Side-chain replacements in a nanobody against a Sulfolobaceae MarR-type protein

The starting design was a nanobody modelled against the helices and C-terminal tail of an HTH MarR-type domain-containing protein from Sulfolobaceae. All structures and outcomes here came from computation rather than experiment. Numbering is sequential along each chain, not by an antibody scheme.

Target: MDYTLSETAQKLLVALLKKDGVTIRELIDLAEVNNTPALRALEELQKYKLIREERETTFPRRRLIYLTDDGKYVATRIKEIMEVLVKNHPPI

Starting design: QVQLQESGGGLVQPGGSLRLSCAASGSTIRGNNVGWYRQAPGKQREPVAISATFAVEVYAEPVKGRFTISRDNAQNKVYLQMNSLKPEDTAVYYCWLRRRGESEGSWGQGTQVTVSS

Here is the predicted structure of the unmutated complex.
């Protein structure tokens, strides 16, 4: 088994870099991904300890997703890579 | 068939502001690459602002800090807020969309922006 992150997992990480402490629904909207791949990607991110969940103690007791320190480090590198690729892609 | 319709261009004084809009049909903008390019007379069309997948936004150096690209996924529209406009910003501005995985994008017809006293 190789060490890898799906495209959806990478998109979730970069979205969390812009805003964490969000619900799964909010995260899916921020990352502009589909629901089923997003749920699988959250399992990947949890396995690698790149995110953590916290449940609110008061009603409606929402589940909130946060980046860990390692998650922030990885997300930042992914964002930097994508910025270079977008900057250097010719228009067509 | 993807169609892009720009609006909001016009004549404005230096230092002024304009907001360009692009209505997309035939494809959603959500999850896809969108952007604005411009072409001044006698020059090549050049990128101005790209809102790429992965929530990445890239701006050409001359417009950084003055222009802001944004999306309204619900209305399927892309915007370009242009502040502190300069005569050098005079150009036809084109909306651009490229679906993920495709090699070529689609272009709008363009909207003229003229910055002059």
């Amino acid at each position: 088994m190789d060490y890898t992150l799906s495209e959806t997992a990478q998109k979730l990480l970069v979205a969390l870099l812009k805003k964490d402490g969000v619900t799964i629904r909010e995260l899916i909207d921020l990352a502009e991904v589909n629901n089923t791949p997003a749920l699988r990607a959250l399992e990947e991110l949890q396995k690698y300890k790149l995110i953590r969940e916290e449940r609110e103690t008061t009603f409606p007791r929402r589940r909130l997703i946060y980046l860990t320190d390692d998650g922030k480090y990885v997300a930042t590198r992914i964002k930097e890579i994508m910025e270079v690729l977008v900057k250097n892609h010719p228009p067509i | 068939q993807v169609q892009l319709q720009e609006s909001g261009g016009g004549l404005v004084q230096p230092g002024g502001s304009l907001r360009l809009s692009c209505a997309a049909s035939g494809s959603t903008i959500r999850g896809n690459n969108v952007g604005w390019y411009r072409q001044a007379p006698g020059k090549q069309r050049e990128p101005v602002a790209i809102s790429a997948t992965f929530a990445v936004e890239v701006y050409a150096e001359p417009v950084k800090g003055r222009f802001t690209i944004s999306r309204d996924n619900a209305q399927n529209k892309v915007y370009l807020q242009m502040n502190s406009l300069k005569p050098e910003d005079t150009a036809v501005y084109y909306c651009w969309l490229r679906r993920r995985g495709e090699s070529e994008g689609s272009w709008g017809q363009g909207t003229q922006v003229t910055v002059s006293s």

The nanobody's CDR2 lay across helical residues including target Lys11, Met82 and Val86. CDR1 and framework Arg71 and Asn73 gathered around target Glu32, while CDR3 reached the terminal Ile92. Each variant was built on the incumbent, the best design up to then, and compared with it.

The first variant changed isoleucine 50 to tyrosine and valine 56 to isoleucine in CDR2. Ile50 had rested on target Val86, and Val56 on target Met82 and Glu83. The pair was predicted to be deleterious. The Val86 and Met82 contacts survived, but those with Glu83 and Lys87 disappeared, as did a backbone hydrogen bond to target Ile92. The added bulk may have displaced the binder.

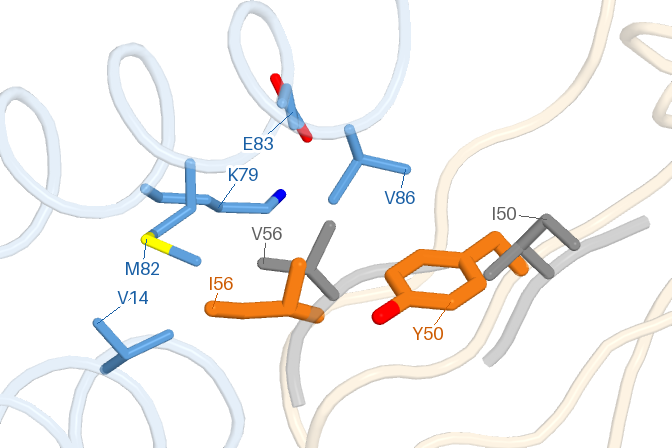
Isoleucine 50 to tyrosine and valine 56 to isoleucine near target Met82, Glu83 and Val86, with old side chains gray, new ones orange and target residues blue. The close-ups each come from a single predicted structure, whose polar contacts are dashed; the discussion ignores those that don't recur across predictions.

Glycine 31 to aspartate, in CDR1, came with valine 56 to leucine. Gly31 had hydrogen-bonded through its backbone to target Glu32, while Val56 met target Met82 and Glu83. The modelled interaction got much weaker, with no reliable placement of the binder. A carboxylate beside Glu32 could be repelled, though the leucine may also have contributed.

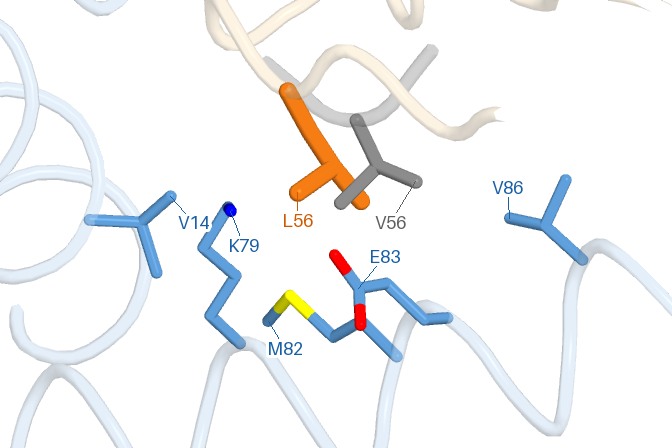
Valine 56 to leucine near target Met82 and Glu83.

Next came phenylalanine 54 to tryptophan in CDR2 and glycine 105 to tryptophan in CDR3. Phe54 had lain against target Glu7, Gln10, Lys11 and Met82, and Gly105 had made the backbone bond to target Ile92. Together they were expected to hurt. Trp54 additionally reached target Ile78, and other contacts formed, but Trp105 merely leaned on Ile92. Losing that hydrogen bond may have outweighed the gains.

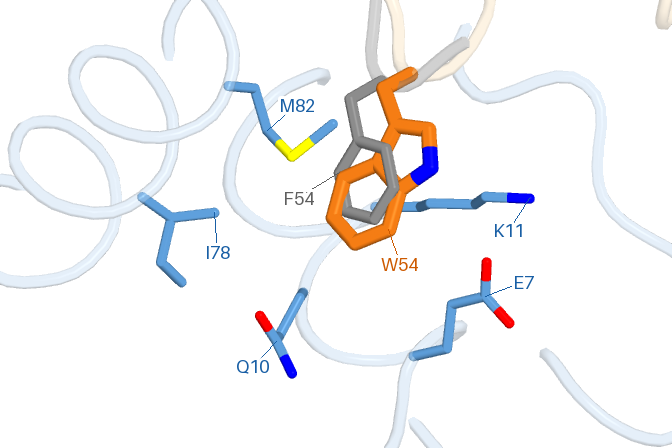
Phenylalanine 54 to tryptophan among target Glu7, Gln10, Lys11, Ile78 and Met82.

Tryptophan 96 to leucine replaced a CDR3 residue that had only grazed target Ile92. This was predicted to be beneficial, and the variant became the incumbent. Leu96 nestled against target Pro91 and Ile92, and binder Asn33 also reached Pro91. The smaller hydrophobic side chain probably let the tail settle closer.

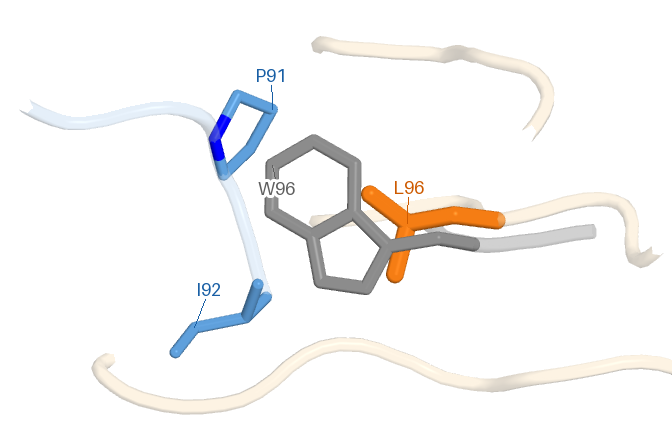
Tryptophan 96 to leucine beside target Pro91 and Ile92.

Valine 56 to serine altered the contact with target Met82 and Glu83. The modelled interaction weakened. Ser56 only brushed target Lys79 and Glu83, and binder Ala52 lost target Val86, suggesting that a small polar group covered this surface less well than valine.

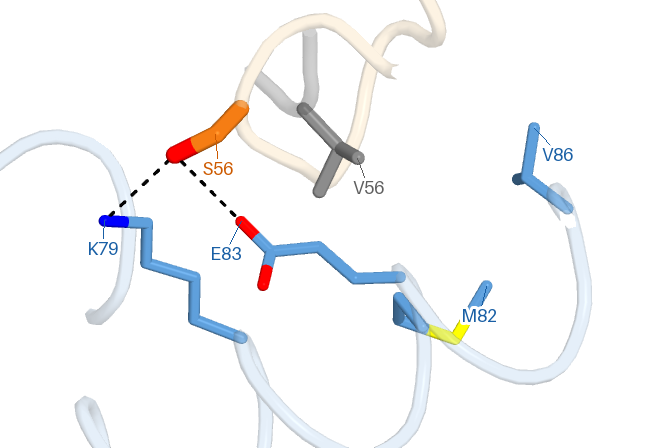
Valine 56 to serine near target Lys79, Met82 and Glu83.

Alanine 52 to proline, in CDR2, accompanied glutamate 104 to isoleucine, in CDR3. Ala52 had sat against target Val86, and Glu104 had skimmed target Ile92. The pair was expected to help, and both were carried forward. Those contacts stayed similar, but binder Phe54 gained target Val14 and Ile78, and binder Ala55 gained target Ala15, while Val56 left target Glu83. Proline may have shaped CDR2 favorably, or removing a charge near the tail may have helped.

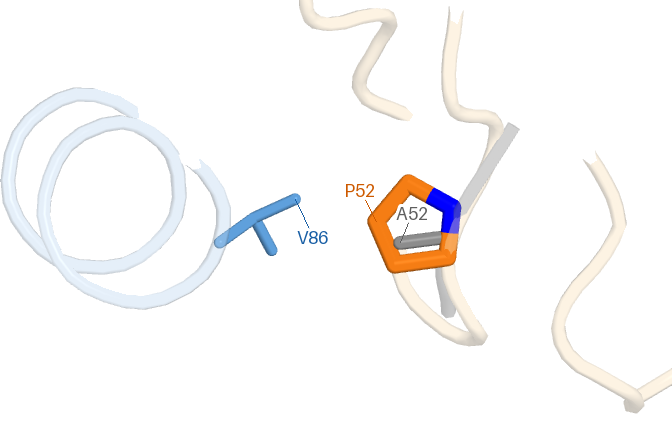
Alanine 52 to proline beside target Val86.

In CDR3, arginine 98 to phenylalanine joined glycine 105 to alanine. Arg98 had lain on target Pro91, and Gly105 had bonded to the backbone of target Ile92. The result was predicted to be strongly deleterious, with no dependable docked structure. Either a rigid ring or an added methyl could have crowded the tail.

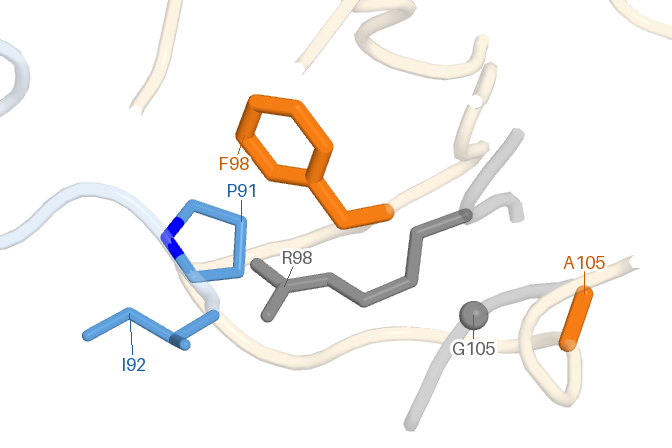
Arginine 98 to phenylalanine and glycine 105 to alanine near target Pro91 and Ile92.

Another variant combined alanine 55 to isoleucine in CDR2 with leucine 96 to aspartate. Ala55 had touched target Ala15, and Leu96 target Pro91 and Ile92. The modelled interaction became far weaker, and the binder's position was uncertain. Aspartate plausibly suited the nonpolar tail side chains poorly, and isoleucine may have lacked room.

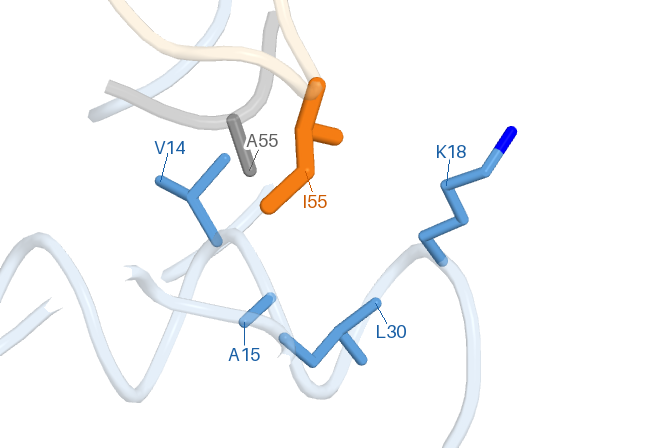
Alanine 55 to isoleucine near target Val14, Ala15, Lys18 and Leu30.

Phenylalanine 54 to leucine removed the ring contacting target Glu7, Gln10, Lys11, Val14, Ile78 and Met82. It was expected to hurt. Leu54 moved to target Leu30 and Glu32, making backbone hydrogen bonds to target Lys18 and Glu32, while binder Val56 and Val58 lost target Lys79 and Lys87. This arrangement apparently did not repay the contacts given up.

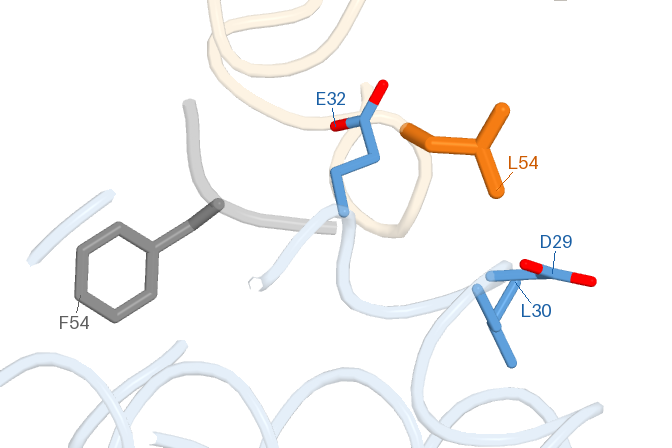
Phenylalanine 54 to leucine near target Asp29, Leu30 and Glu32, with the old binder superimposed on the new pose.

Arginine 30 to asparagine, in CDR1, was paired with valine 56 to alanine. Arg30 had lain along target Glu32 and hydrogen-bonded to the backbones of target Ile28 and Val33; Val56 now rested on target Lys79. The prediction was strongly deleterious, and no trustworthy complex emerged. Both shorter side chains may have fallen short of their partners.

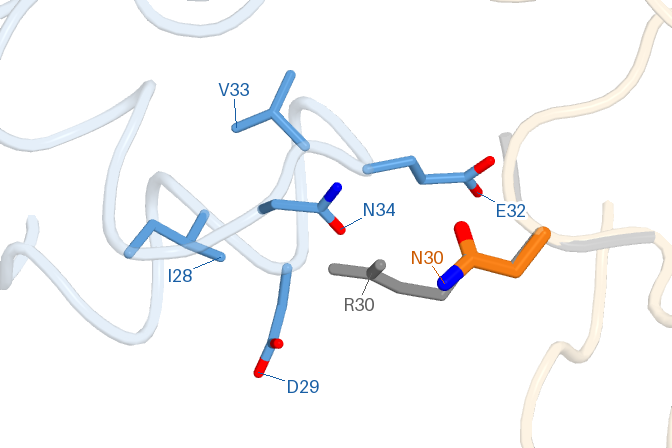
Arginine 30 to asparagine near target Ile28, Glu32 and Val33, with the variant overlaid on the earlier pose.

Alanine 55 to glycine removed the methyl facing target Ala15. The modelled interaction got much weaker. Gly55 only grazed target Val14, Lys18 and Met82, and binder Phe54 lost target Glu7. Reduced packing and a more flexible loop were both plausible causes.

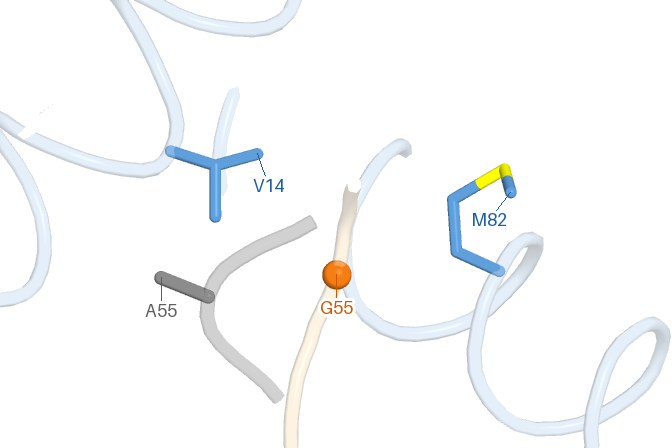
Alanine 55 to glycine near target Val14 and Met82, with the old binder superimposed on the new pose.

Serine 103 to valine changed a CDR3 residue in glancing contact with target Ile92. It was expected to hurt badly, and the binder could not be placed with confidence. So light a contact did not explain the result; a branched side chain may have disturbed the loop's shape.

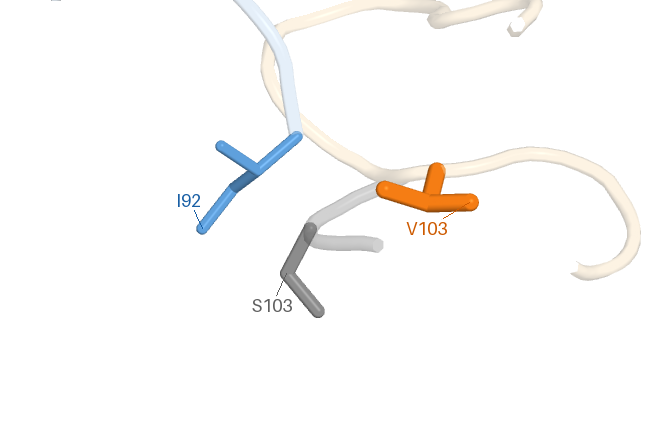
Serine 103 to valine near target Ile92, with the variant overlaid on the earlier pose.

Isoleucine 50 to leucine came with glutamate 57 to proline, both in CDR2. Ile50 had spanned target Val86 and Pro91, and Glu57 had formed a salt bridge with target Lys18. The pair was predicted to be strongly deleterious, leaving the binding mode unresolved. Proline removed the charge and constrained the backbone, although leucine's different branching could also have mattered.

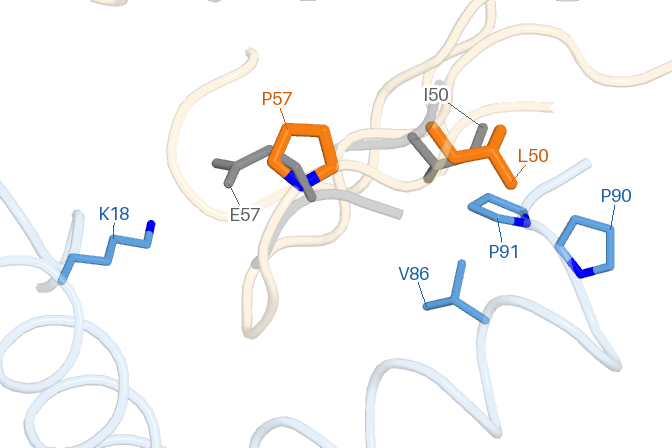
Isoleucine 50 to leucine and glutamate 57 to proline near target Lys18, Val86 and Pro91.

Proline 52 to leucine and valine 56 to alanine replaced residues resting on target Val86 and Lys79, respectively. The modelled interaction weakened sharply. Leu52 kept Val86, but Ala56 scarcely reached target Val14. Binder Phe54 lost target Glu7 and Gln10, and binder Asn33 lost target Pro91, suggesting a wider change in fit.

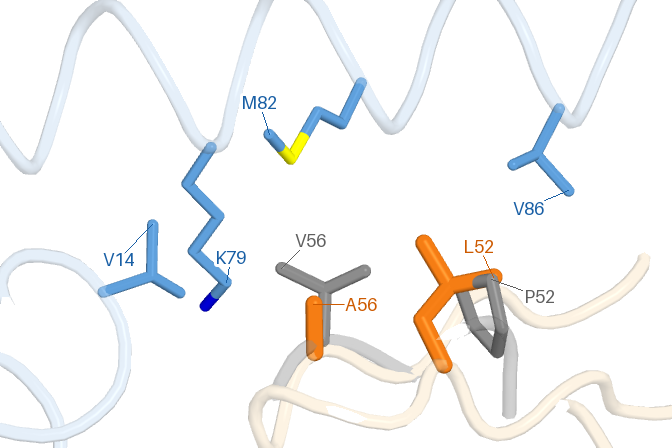
Proline 52 to leucine and valine 56 to alanine near target Val14, Lys79 and Val86.

Alanine 55 to valine and valine 56 to asparagine altered the contacts with target Ala15 and Lys79. They were expected to hurt greatly, and gave no credible placement. Crowding at 55 or polarity at 56 could have been responsible.

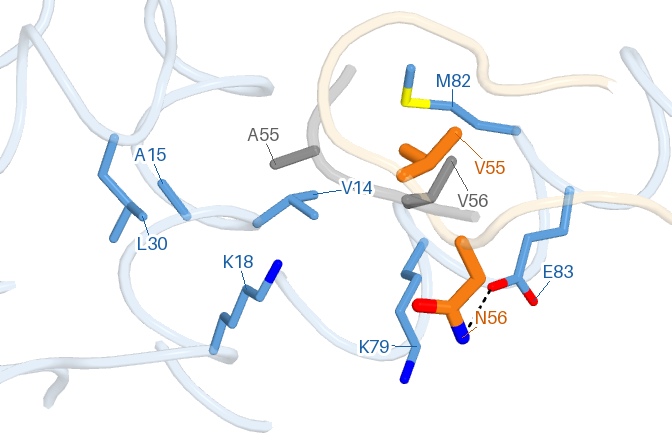
Alanine 55 to valine and valine 56 to asparagine near target Val14, Ala15, Lys79 and Met82.

Phenylalanine 54 to proline accompanied arginine 98 to lysine. Phe54 had occupied its broad site around target Lys11 and Met82, and Arg98 had lain on target Pro91. The pair was predicted to be beneficial and became the incumbent. Pro54 met target Ala31 and Glu32, with a backbone hydrogen bond to target Lys18, while Lys98 bonded to the backbone of target Ile92. Binder Thr53 gained target Lys11, and Ala55 and Val56 gained target Val14. Leu54 had moved similarly without benefit, so proline's rigidity, the lysine, or both may have made the difference.

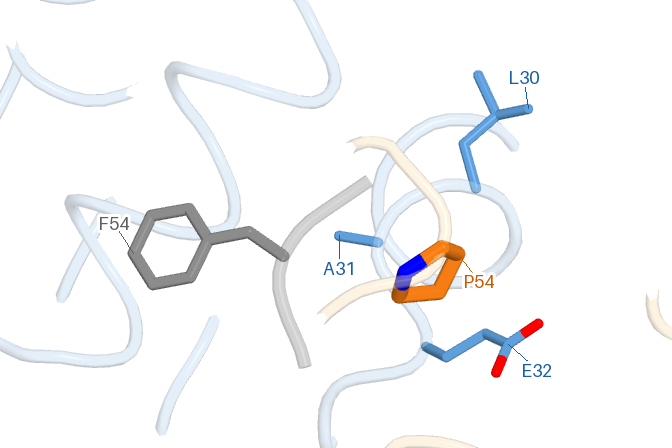
Phenylalanine 54 to proline near target Leu30, Ala31 and Glu32, with the old binder superimposed on the new pose.

Threonine 53 to glutamate introduced a charge where CDR2 leaned on target Lys11. The modelled interaction got far weaker. Glu53 formed a salt bridge with Lys11 but also approached target Glu7, and that repulsion may have outweighed the pairing.

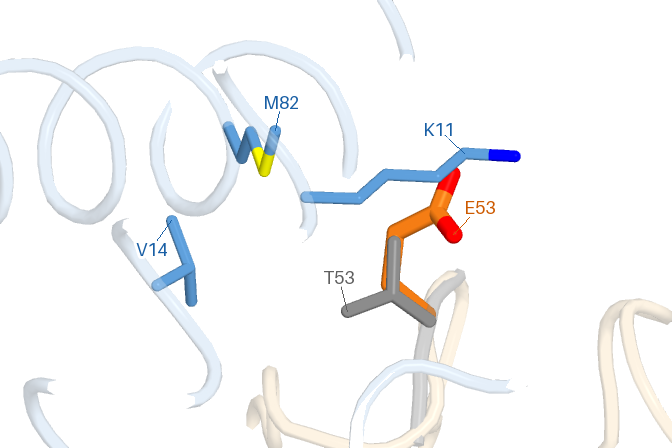
Threonine 53 to glutamate near target Lys11, Val14 and Met82.

Valine 58 to phenylalanine, in CDR2, joined glycine 105 to valine. Val58 had contacted target Glu83 and Val86, and Gly105 had held the backbone of target Ile92. The combination was predicted to be strongly deleterious. Phe58 lay on target Val86 and Lys87, and Val105 on target Pro91 and Ile92, but the hydrogen bonds from binder positions 98 and 105 to Ile92 vanished. The added bulk probably unseated the tail.

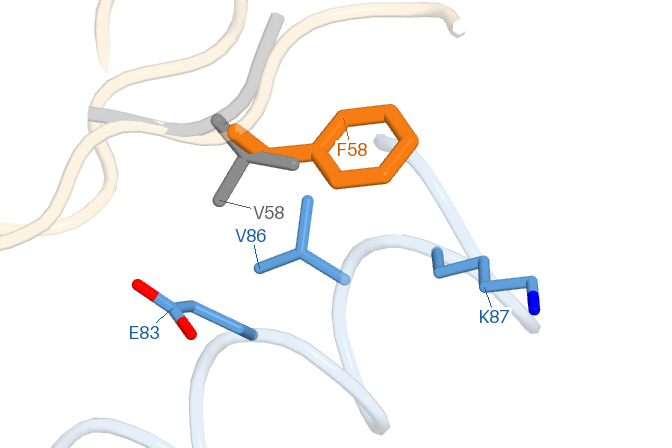
Valine 58 to phenylalanine near target Glu83, Val86 and Lys87.

The best design carried five replacements: alanine 52 to proline, phenylalanine 54 to proline, tryptophan 96 to leucine, arginine 98 to lysine and glutamate 104 to isoleucine. Its modelled interaction was far stronger than the starting design's, and its interface was predicted with confidence.

Final design: QVQLQESGGGLVQPGGSLRLSCAASGSTIRGNNVGWYRQAPGKQREPVAISPTPAVEVYAEPVKGRFTISRDNAQNKVYLQMNSLKPEDTAVYYCLLKRRGESIGSWGQGTQVTVSS

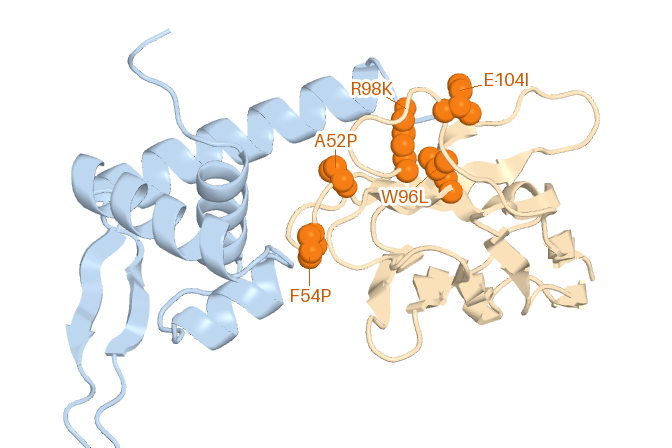
The final complex, with the target pale blue, the binder pale orange and side chains that differ from the start as orange spheres.

The predictions favored compact, mostly nonpolar CDR2 side chains on the target's helices: binder Ile50, Pro52 and Val58 on target Val86, and binder Ala55 and Val56 over target Val14, Ala15 and Met82. Around these, binder Glu57 paired with target Lys18, Pro54 met target Ala31 and Glu32, and Arg30, Gly31, Arg71 and Asn73 surrounded that same glutamate. At the target's Pro91 and Ile92, they favored binder Leu96 and Ile104 for packing, with Lys98 and Gly105 supplying hydrogen bonds, though only the leucine's benefit was isolated.

Single replacements argued against glutamate at binder position 53, leucine at 54, glycine at 55, serine at 56 and valine at 103. Paired replacements suggested, less certainly, avoiding negative charge at 31 or 96, extra bulk at 55, and any side chain at 105.